Swapping residues in a minibinder against an AsnC family transcriptional regulator

Target sequence: MDKTDIGILRALQQDGRASAQQLSELVGLSAAPVWRRVKALEGAGVIQGYSAQVDRSKVGLAGCMFAQISLERHSADTVENFERSVRDAPEILECYSVTGDSDYLLKILVESPAEYDRFLHRFLFNLPGIRQTRSIVALREIKHEVRLPL

Starting binder sequence: GEYRYKFKASPESLKLLDEEIKKARKSGVSGFSLFVLFMDFALEHEAAVEIIRQKDPDTGEQTLEGILRDRDGKIYTYEFTREKEKKQ

A model of the two together, with the target as the first chain:
């Protein structure tokens, strides 16, 4: 990936609706080569897609929880059931298999404590293989940056 | 700007929570309803909170704990597990 491709990615992270003309001005190429590079980055999966960035507080998703999950067992069935349920739960924005005393770290967004309680109940009810859930609450969002440091 | 500390909840605020939980327990409020009360308090007072749900590997019973830290670093633990049904 060359300097021009990085410049294109940097620009598109700032404005995903940037035109080939706007990109050409930023990277110092004409529009046709820029357009070809963008299509190549999309085709290679370097650009995975485009989406709006939404401020969660302005759409009522004020609750941000981080949950550490420990499973009872690490059998293939238990792991598959847990990870499938994670992928199917829209409340869970991020899930990582982690080192340490827990098996997974989740980021969960909800509207309220009552909705978090309902989510936990629904999620745990459908997944009896969970031994422990340890949740902490994000009090203030100091920084939430989705743009990669290219 | 006003929130330069990790926790805002005072010892006085936690005393109020303790009184509310005790009152609700005497009224027969369920463990999950106490959890909701605890969470509402924690968010309203910007308390540092940790919530632990755990399953006993021997009995299968689940416990739900809430942990708070006041601005002085003192730790308070609350259990929200519904009291066990009496063995009969």
């Amino acid at each position: 990936m060359d300097k021009t491709d990085i410049g294109i990615l940097r620009a598109l992270q700032q404005d995903g609706r940037a035109s080939a003309q706007q990109l050409s001005e930023l990277v110092g190429l004409s529009a046709a080569p820029v357009w070809r590079r963008v299509k190549a980055l999309e085709g290679a999966g370097v650009i995975q897609g485009y989406s709006a960035q939404v401020d969660r507080s302005k759409v009522g998703l004020a609750g941000c929880m981080f949950a550490q999950i420990s499973l009872e067992r690490h059998s293939a069935d238990t792991v598959e059931n847990f990870e499938r349920s994670v992928r199917d739960a829209p409340e869970i924005l991020e899930c990582y298999s982690v080192t340490g005393d827990s098996d997974y770290l989740l980021k969960i967004l909800v509207e309220s404590p009552a909705e978090y309680d309902r989510f936990l109940h629904r999620f745990l009810f459908n997944l009896p293989g969970i031994r422990q859930t340890r949740s902490i609450v994000a009090l203030r969002e100091i920084k939430h940056e989705v743009r990669l440091p290219l | 700007g006003e929130y330069r500390y990790k926790f805002k909840a005072s010892p006085e605020s936690l005393k109020l929570l303790d009184e509310e939980i005790k009152k609700a327990r005497k009224s027969g409020v369920s463990g999950f309803s106490l959890f909701v009360l605890f969470m509402d308090f924690a968010l309203e007072h910007e308390a540092a909170v940790e919530i632990i749900r755990q399953k006993d590997p021997d009995t299968g019973e689940q416990t739900l704990e809430g942990i708070l830290r006041d601005r002085d670093g003192k730790i308070y633990t609350y259990e929200f597990t519904r009291e066990k049904e009496k063995k009969q």

All structures and outcomes described here are model predictions, and none has been tested by experiment.

Following K55→L in the binder's second strand, the first design was predicted to bind about as tightly as the starting one. The lysine had formed a salt bridge with target E72 and a backbone hydrogen bond with target R131. Leucine cannot pair charges, but the model could not place this design reliably, leaving the tie unexplained. The starting design remained the incumbent, the best so far.

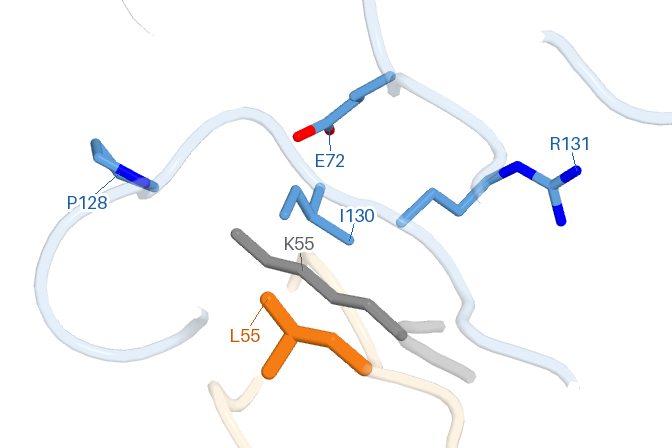
K55→L is shown with target E72, P128, I130 and R131, with the old side chain gray, the new one orange and target residues blue. In every panel, a dashed line is a polar contact in that particular model; the text goes by what most predictions agree on, which may be fewer bonds.

When A47→V was introduced in a binder loop, the computed verdict was no change in binding. The alanine had only grazed target L139. No trustworthy pose showed whether the larger valine reached further, and the swap was not kept.

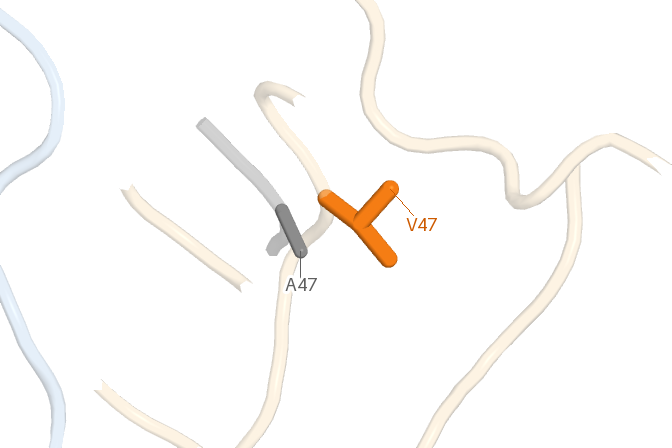
A47→V is shown with no target residue close enough to draw.

Together, A24→K, E46→D and Q54→R favored binding in the prediction. Position 24, in the binder's first helix, made no lasting target contact either way, and loop position 46 still just brushed target L139. On the second strand, R54 lay against target Q132 as the glutamine had, and added a hydrogen bond to it. Elsewhere, binder S33 gained a hydrogen bond to target D117 and binder M39 met target S135, while binder R53 left target L124 and binder K55 lost its salt bridge. Arginine's long reach may have helped, but no swap could be credited alone. All three passed into the new incumbent.

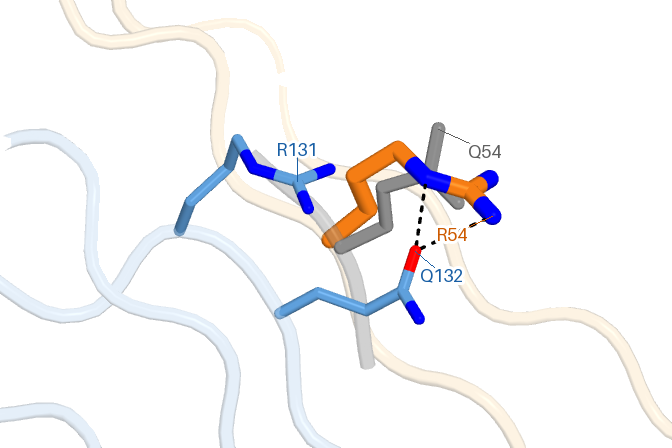
Q54→R is shown with target R131 and Q132.

Engineered into the incumbent, I51→S preserved the modelled binding. This second-strand residue hydrogen-bonded to target S135 through its backbone, which serine did as well as isoleucine, so a bulky side chain appeared unnecessary. Binder K55 also regained its salt bridge to target E72 and bonded to the backbone of target P128, without a net benefit. The incumbent kept I51.

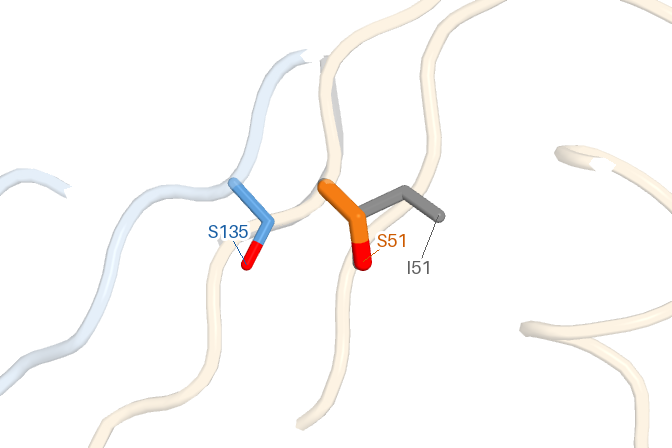
I51→S is shown with target S135.

The design with S33→F, A42→L and R54→H was expected to bind far less tightly than the incumbent. Phenylalanine could not replace the hydrogen bond from the loop serine to target D117. Leucine added bulk in the second helix, where alanine had lightly touched target V137 and L139, and histidine lacked the reach of the arginine that bonded to target Q132. Any of these could have hurt, and no dependable pose emerged. All three were discarded.

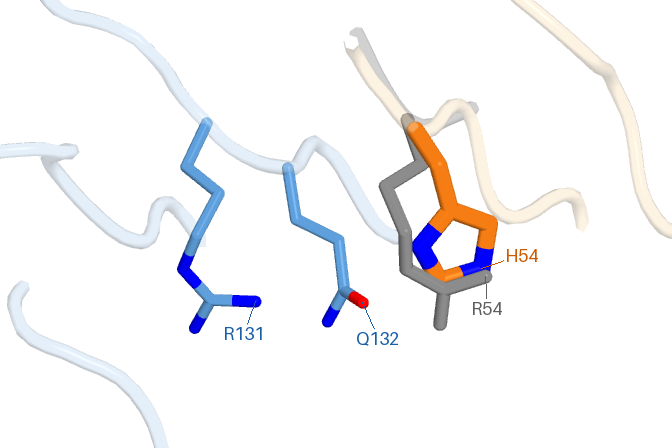
R54→H is shown with target R131 and Q132.

A design carrying V36→W, D46→I and E50→A also bound far less tightly in the model. Binder V36, in the second helix, had nestled against target A114 and D117, where tryptophan may have been too large. Binder D46 had hardly met target L139, whereas E50, on the second strand, had formed a salt bridge with target R134 that alanine could not make. The new pose was uncertain and the loss could not be divided among the swaps, so all were dropped.

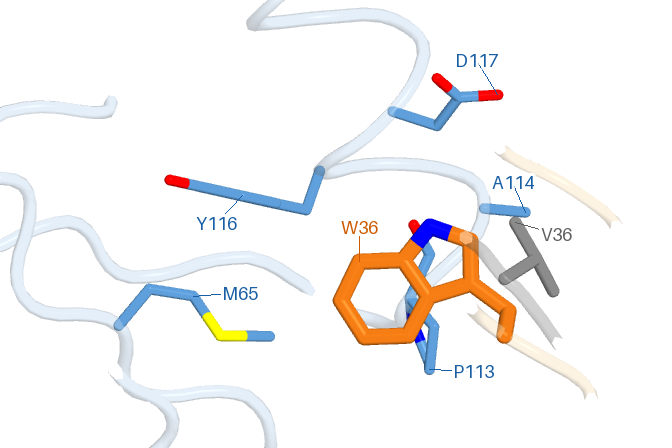
V36→W is shown with target M65, P113, A114, Y116 and D117.

Following L43→F, the binder was predicted to hold the target less tightly. The leucine, in the second helix, had rested on target P113 and V137. Phenylalanine is also hydrophobic, but its broad, rigid ring may have fitted this patch poorly, although no reliable pose confirmed a clash. L43 stayed.

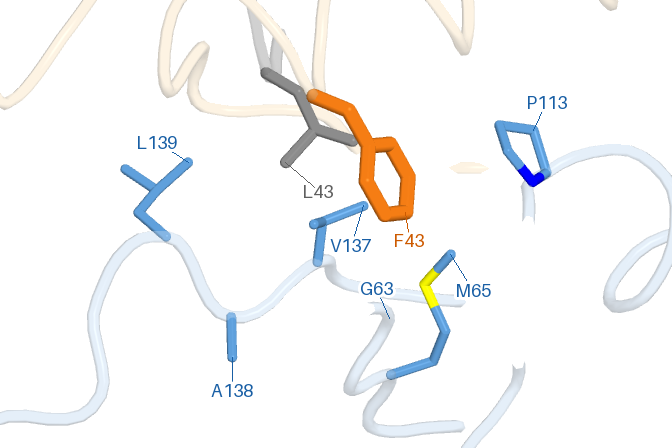
L43→F is shown with target G63, M65, P113, V137, A138 and L139.

With E50→R introduced, the computed verdict was severe impairment. The swap removed the glutamate's salt bridge and put a positive charge where it would face the positive target R134. Repulsion may have compounded the lost attraction, though the model settled on no clear arrangement. The swap was rejected.

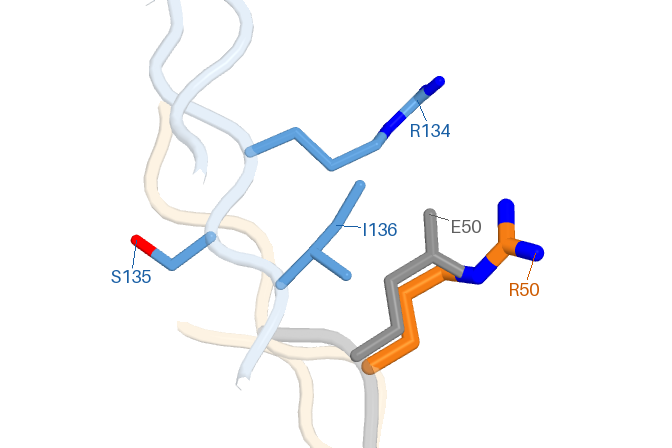
E50→R is shown with target R134, S135 and I136.

E50→F, within the binding region, strongly disfavored predicted binding and was also rejected. This pose too was unresolved, but an uncharged ring had failed just as a positive side chain had. The simplest inference was that losing the acidic partner of target R134 was costly in itself, which also fitted the earlier design containing E50→A.

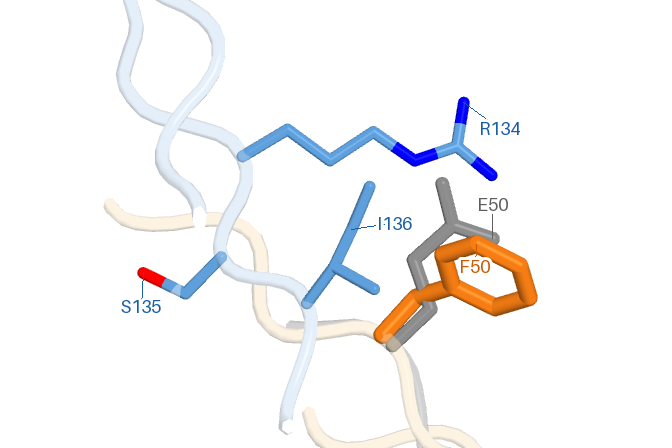
E50→F is shown with target R134, S135 and I136.

Built into the incumbent, S33→Q loosened the modelled binding. The serine's short hydroxyl side chain had hydrogen-bonded to target D117. Glutamine can donate hydrogen bonds too, but from further out, and its geometry could not be established here. Like the design containing S33→F, this result was consistent with a need for a small polar residue, and the serine was retained.

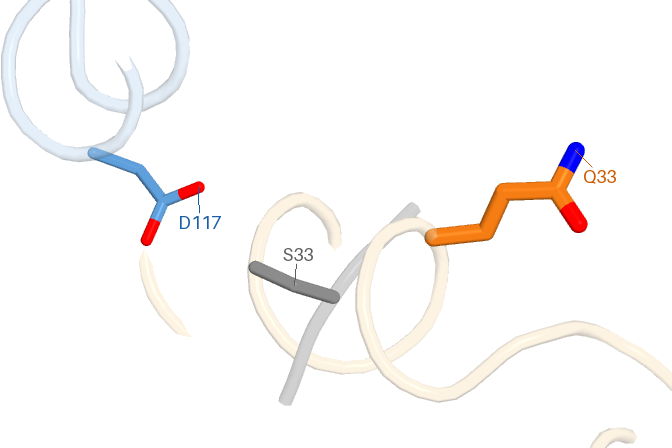
S33→Q is shown with target D117.

The design combining I51→Y, I52→Y and R53→W was expected to bind much less tightly than the incumbent. Binder I51 and R53 had paired through their backbones with target S135 and T133. Between them, I52 had lain against target Q132 and R134, and the R53 side chain had formed a salt bridge with target D117. Consecutive aromatics removed that charge and may have crowded the paired strands, but there was no credible pose and no way to single out a cause. None was kept.

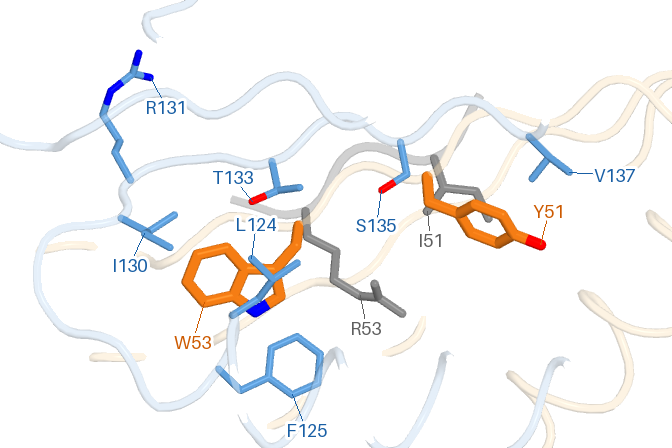
R53→W and I51→Y are shown with target L124, F125, I130, R131, T133, S135 and V137.

The F35→P design bound far more tightly than the incumbent in the model. The phenylalanine, near the start of the second helix, had pressed against target Y116, D117 and S135, whereas proline only skimmed D117. Binder M39 exchanged target S135 for Y116, binder V49 gained contact with target V137, and binder E50 with target I136. Removing the ring plausibly let the helix and strand seat better, and proline, disruptive in mid-helix, is often tolerated in a first turn. A residue with many contacts had evidently not been the best choice. This design became the incumbent.

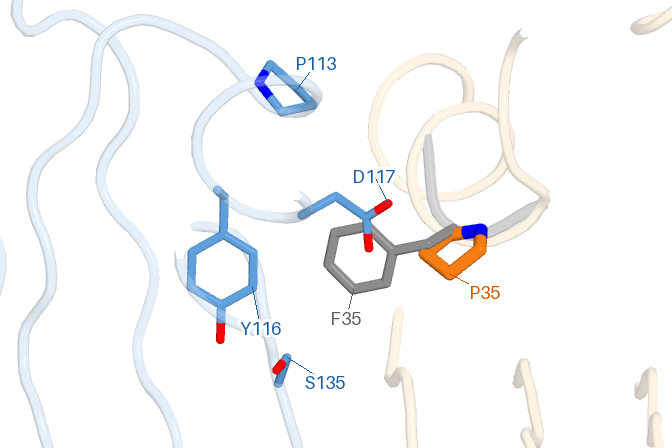
F35→P is shown with target P113, Y116, D117 and S135.

Following K55→L on this new background, predicted binding was far weaker. Leucine kept the backbone hydrogen bond to target R131 but lost the lysine's salt bridge to target E72 and its hydrogen bond to the backbone of target P128. The same swap had been neutral in the starting design, which lacked the P128 bond, suggesting that the lysine's value depended on how the surrounding interface was seated. K55 was retained.

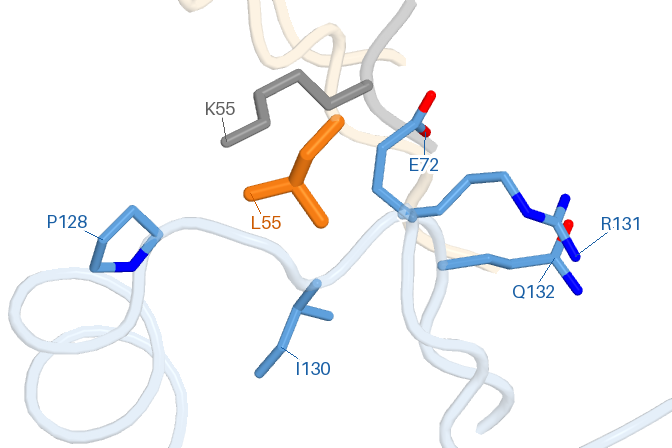
K55→L is shown with target E72, P128, I130, R131 and Q132.

When V36→I was introduced, the computed verdict was a large impairment. Valine had touched target P113, A114 and D117, and isoleucine lost P113. Binder M39 picked up target M65, while binder E50 lost target I136. A single extra carbon seemed enough to shift the fit, implying a tight space, as the design containing V36→W had hinted. The valine stayed.

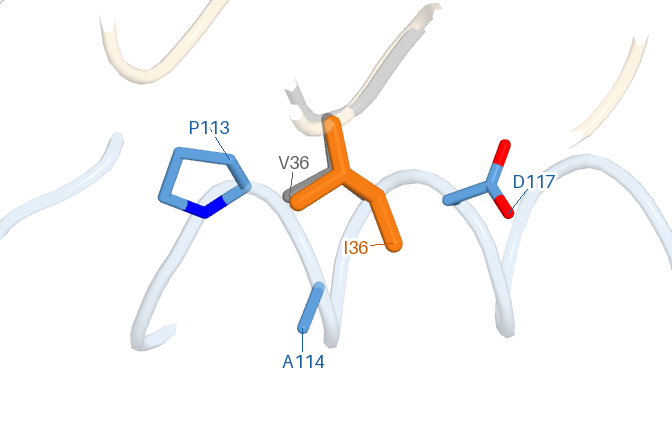
V36→I is shown with target P113, A114 and D117.

F7→V, in the binder's first strand, disfavored binding in the prediction. Neither residue made a persistent target contact, so the interface did not explain the loss. The larger ring may have supported the binder's own fold, and it was kept.

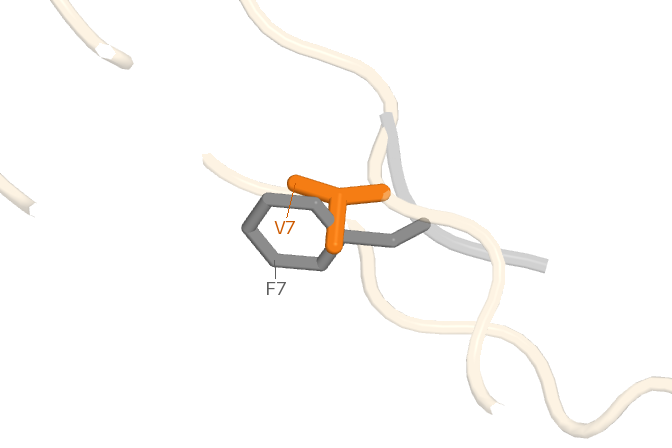
F7→V is shown with no target residue close enough to draw.

Engineered into the incumbent, I51→E loosened predicted binding. The backbone bond to target S135 survived and binder E50 added packing against target R134. However, binder S33 lost its hydrogen bond to target D117, V49 its contact with target V137, and K55 its salt bridge to target E72. Since serine had been tolerated here in an earlier incumbent, the glutamate's charge was a likelier cause than the missing isoleucine. The swap was dropped.

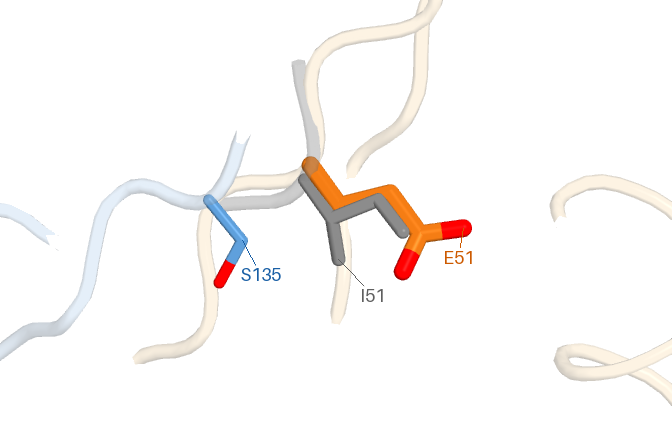
I51→E is shown with target S135.

The S13→A design was expected to bind more tightly than the incumbent. This first-helix position had no stable target contact before or after, so the contacts offered no explanation. Alanine favors helices more than serine does and may have steadied the binder. The swap was carried into the new incumbent.

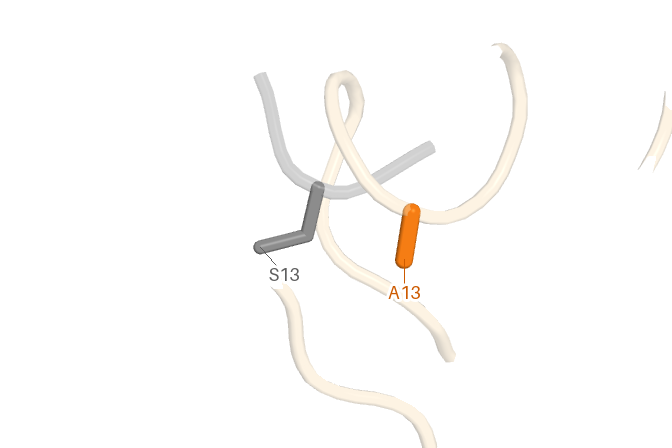
S13→A is shown with no target residue close enough to draw.

The A48→K design bound about as tightly as the incumbent in the model. Although it sat on the second strand, neither alanine nor lysine engaged the target consistently, which probably explained why the added length and charge mattered little. The swap was not adopted.

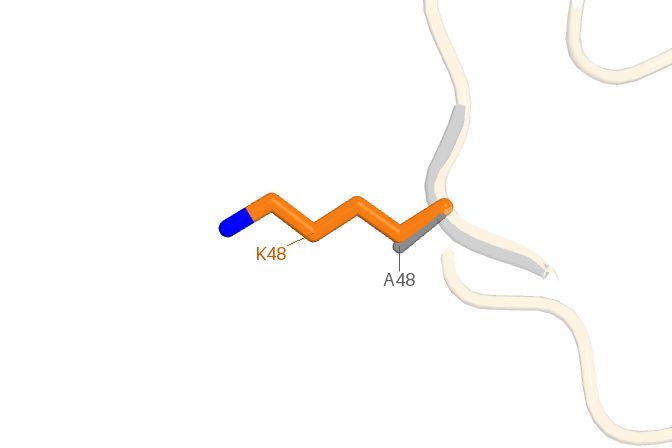
A48→K is shown with no target residue close enough to draw.

The best design overall carried S13→A, A24→K, F35→P, E46→D and Q54→R. It had a confidently modelled interface and was predicted to bind far more tightly than the starting design.

Final binder sequence: GEYRYKFKASPEALKLLDEEIKKKRKSGVSGFSLPVLFMDFALEHDAAVEIIRRKDPDTGEQTLEGILRDRDGKIYTYEFTREKEKKQ

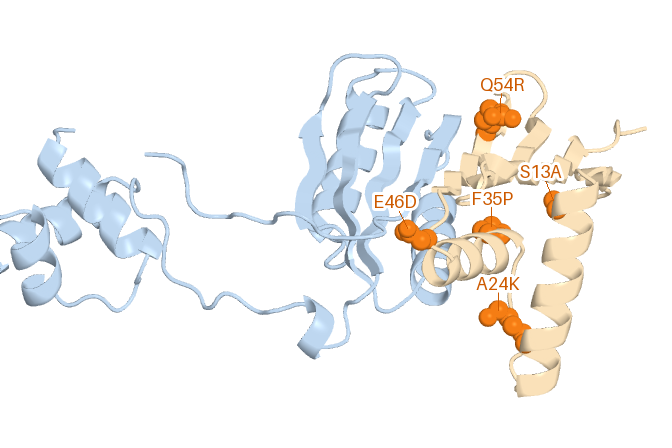
The whole final complex is shown with the target pale blue, the binder pale orange and the side chains that differ from the start as orange spheres.

Against this target, the predictions favored a binder strand whose backbone paired at positions 51, 53 and 55 with target S135, T133 and R131, supported by complementary charges. They favored an acid at 50 for target R134 and, in the mature interface, lysine at 55 for target E72 and P128. Binder R53 paired with target D117, and I52 and R54 lay against target Q132, though these side chains were never tested alone. Position 51 accepted isoleucine or serine.

Beside the strand, the predictions favored a closely fitted helix, with serine at 33 just ahead of it bonding to target D117, proline rather than phenylalanine at 35, and valine at 36 against target A114 and D117. Binder M39, L43 and V49 covered the hydrophobic patch formed by target P113, Y116, V137 and L139. Away from the interface, phenylalanine at 7 and alanine at 13 were preferred. The changes to avoid were larger side chains at 33, 36 and 43, loss of the charge at 50 or 55, glutamate at 51, and a run of aromatics along the pairing strand.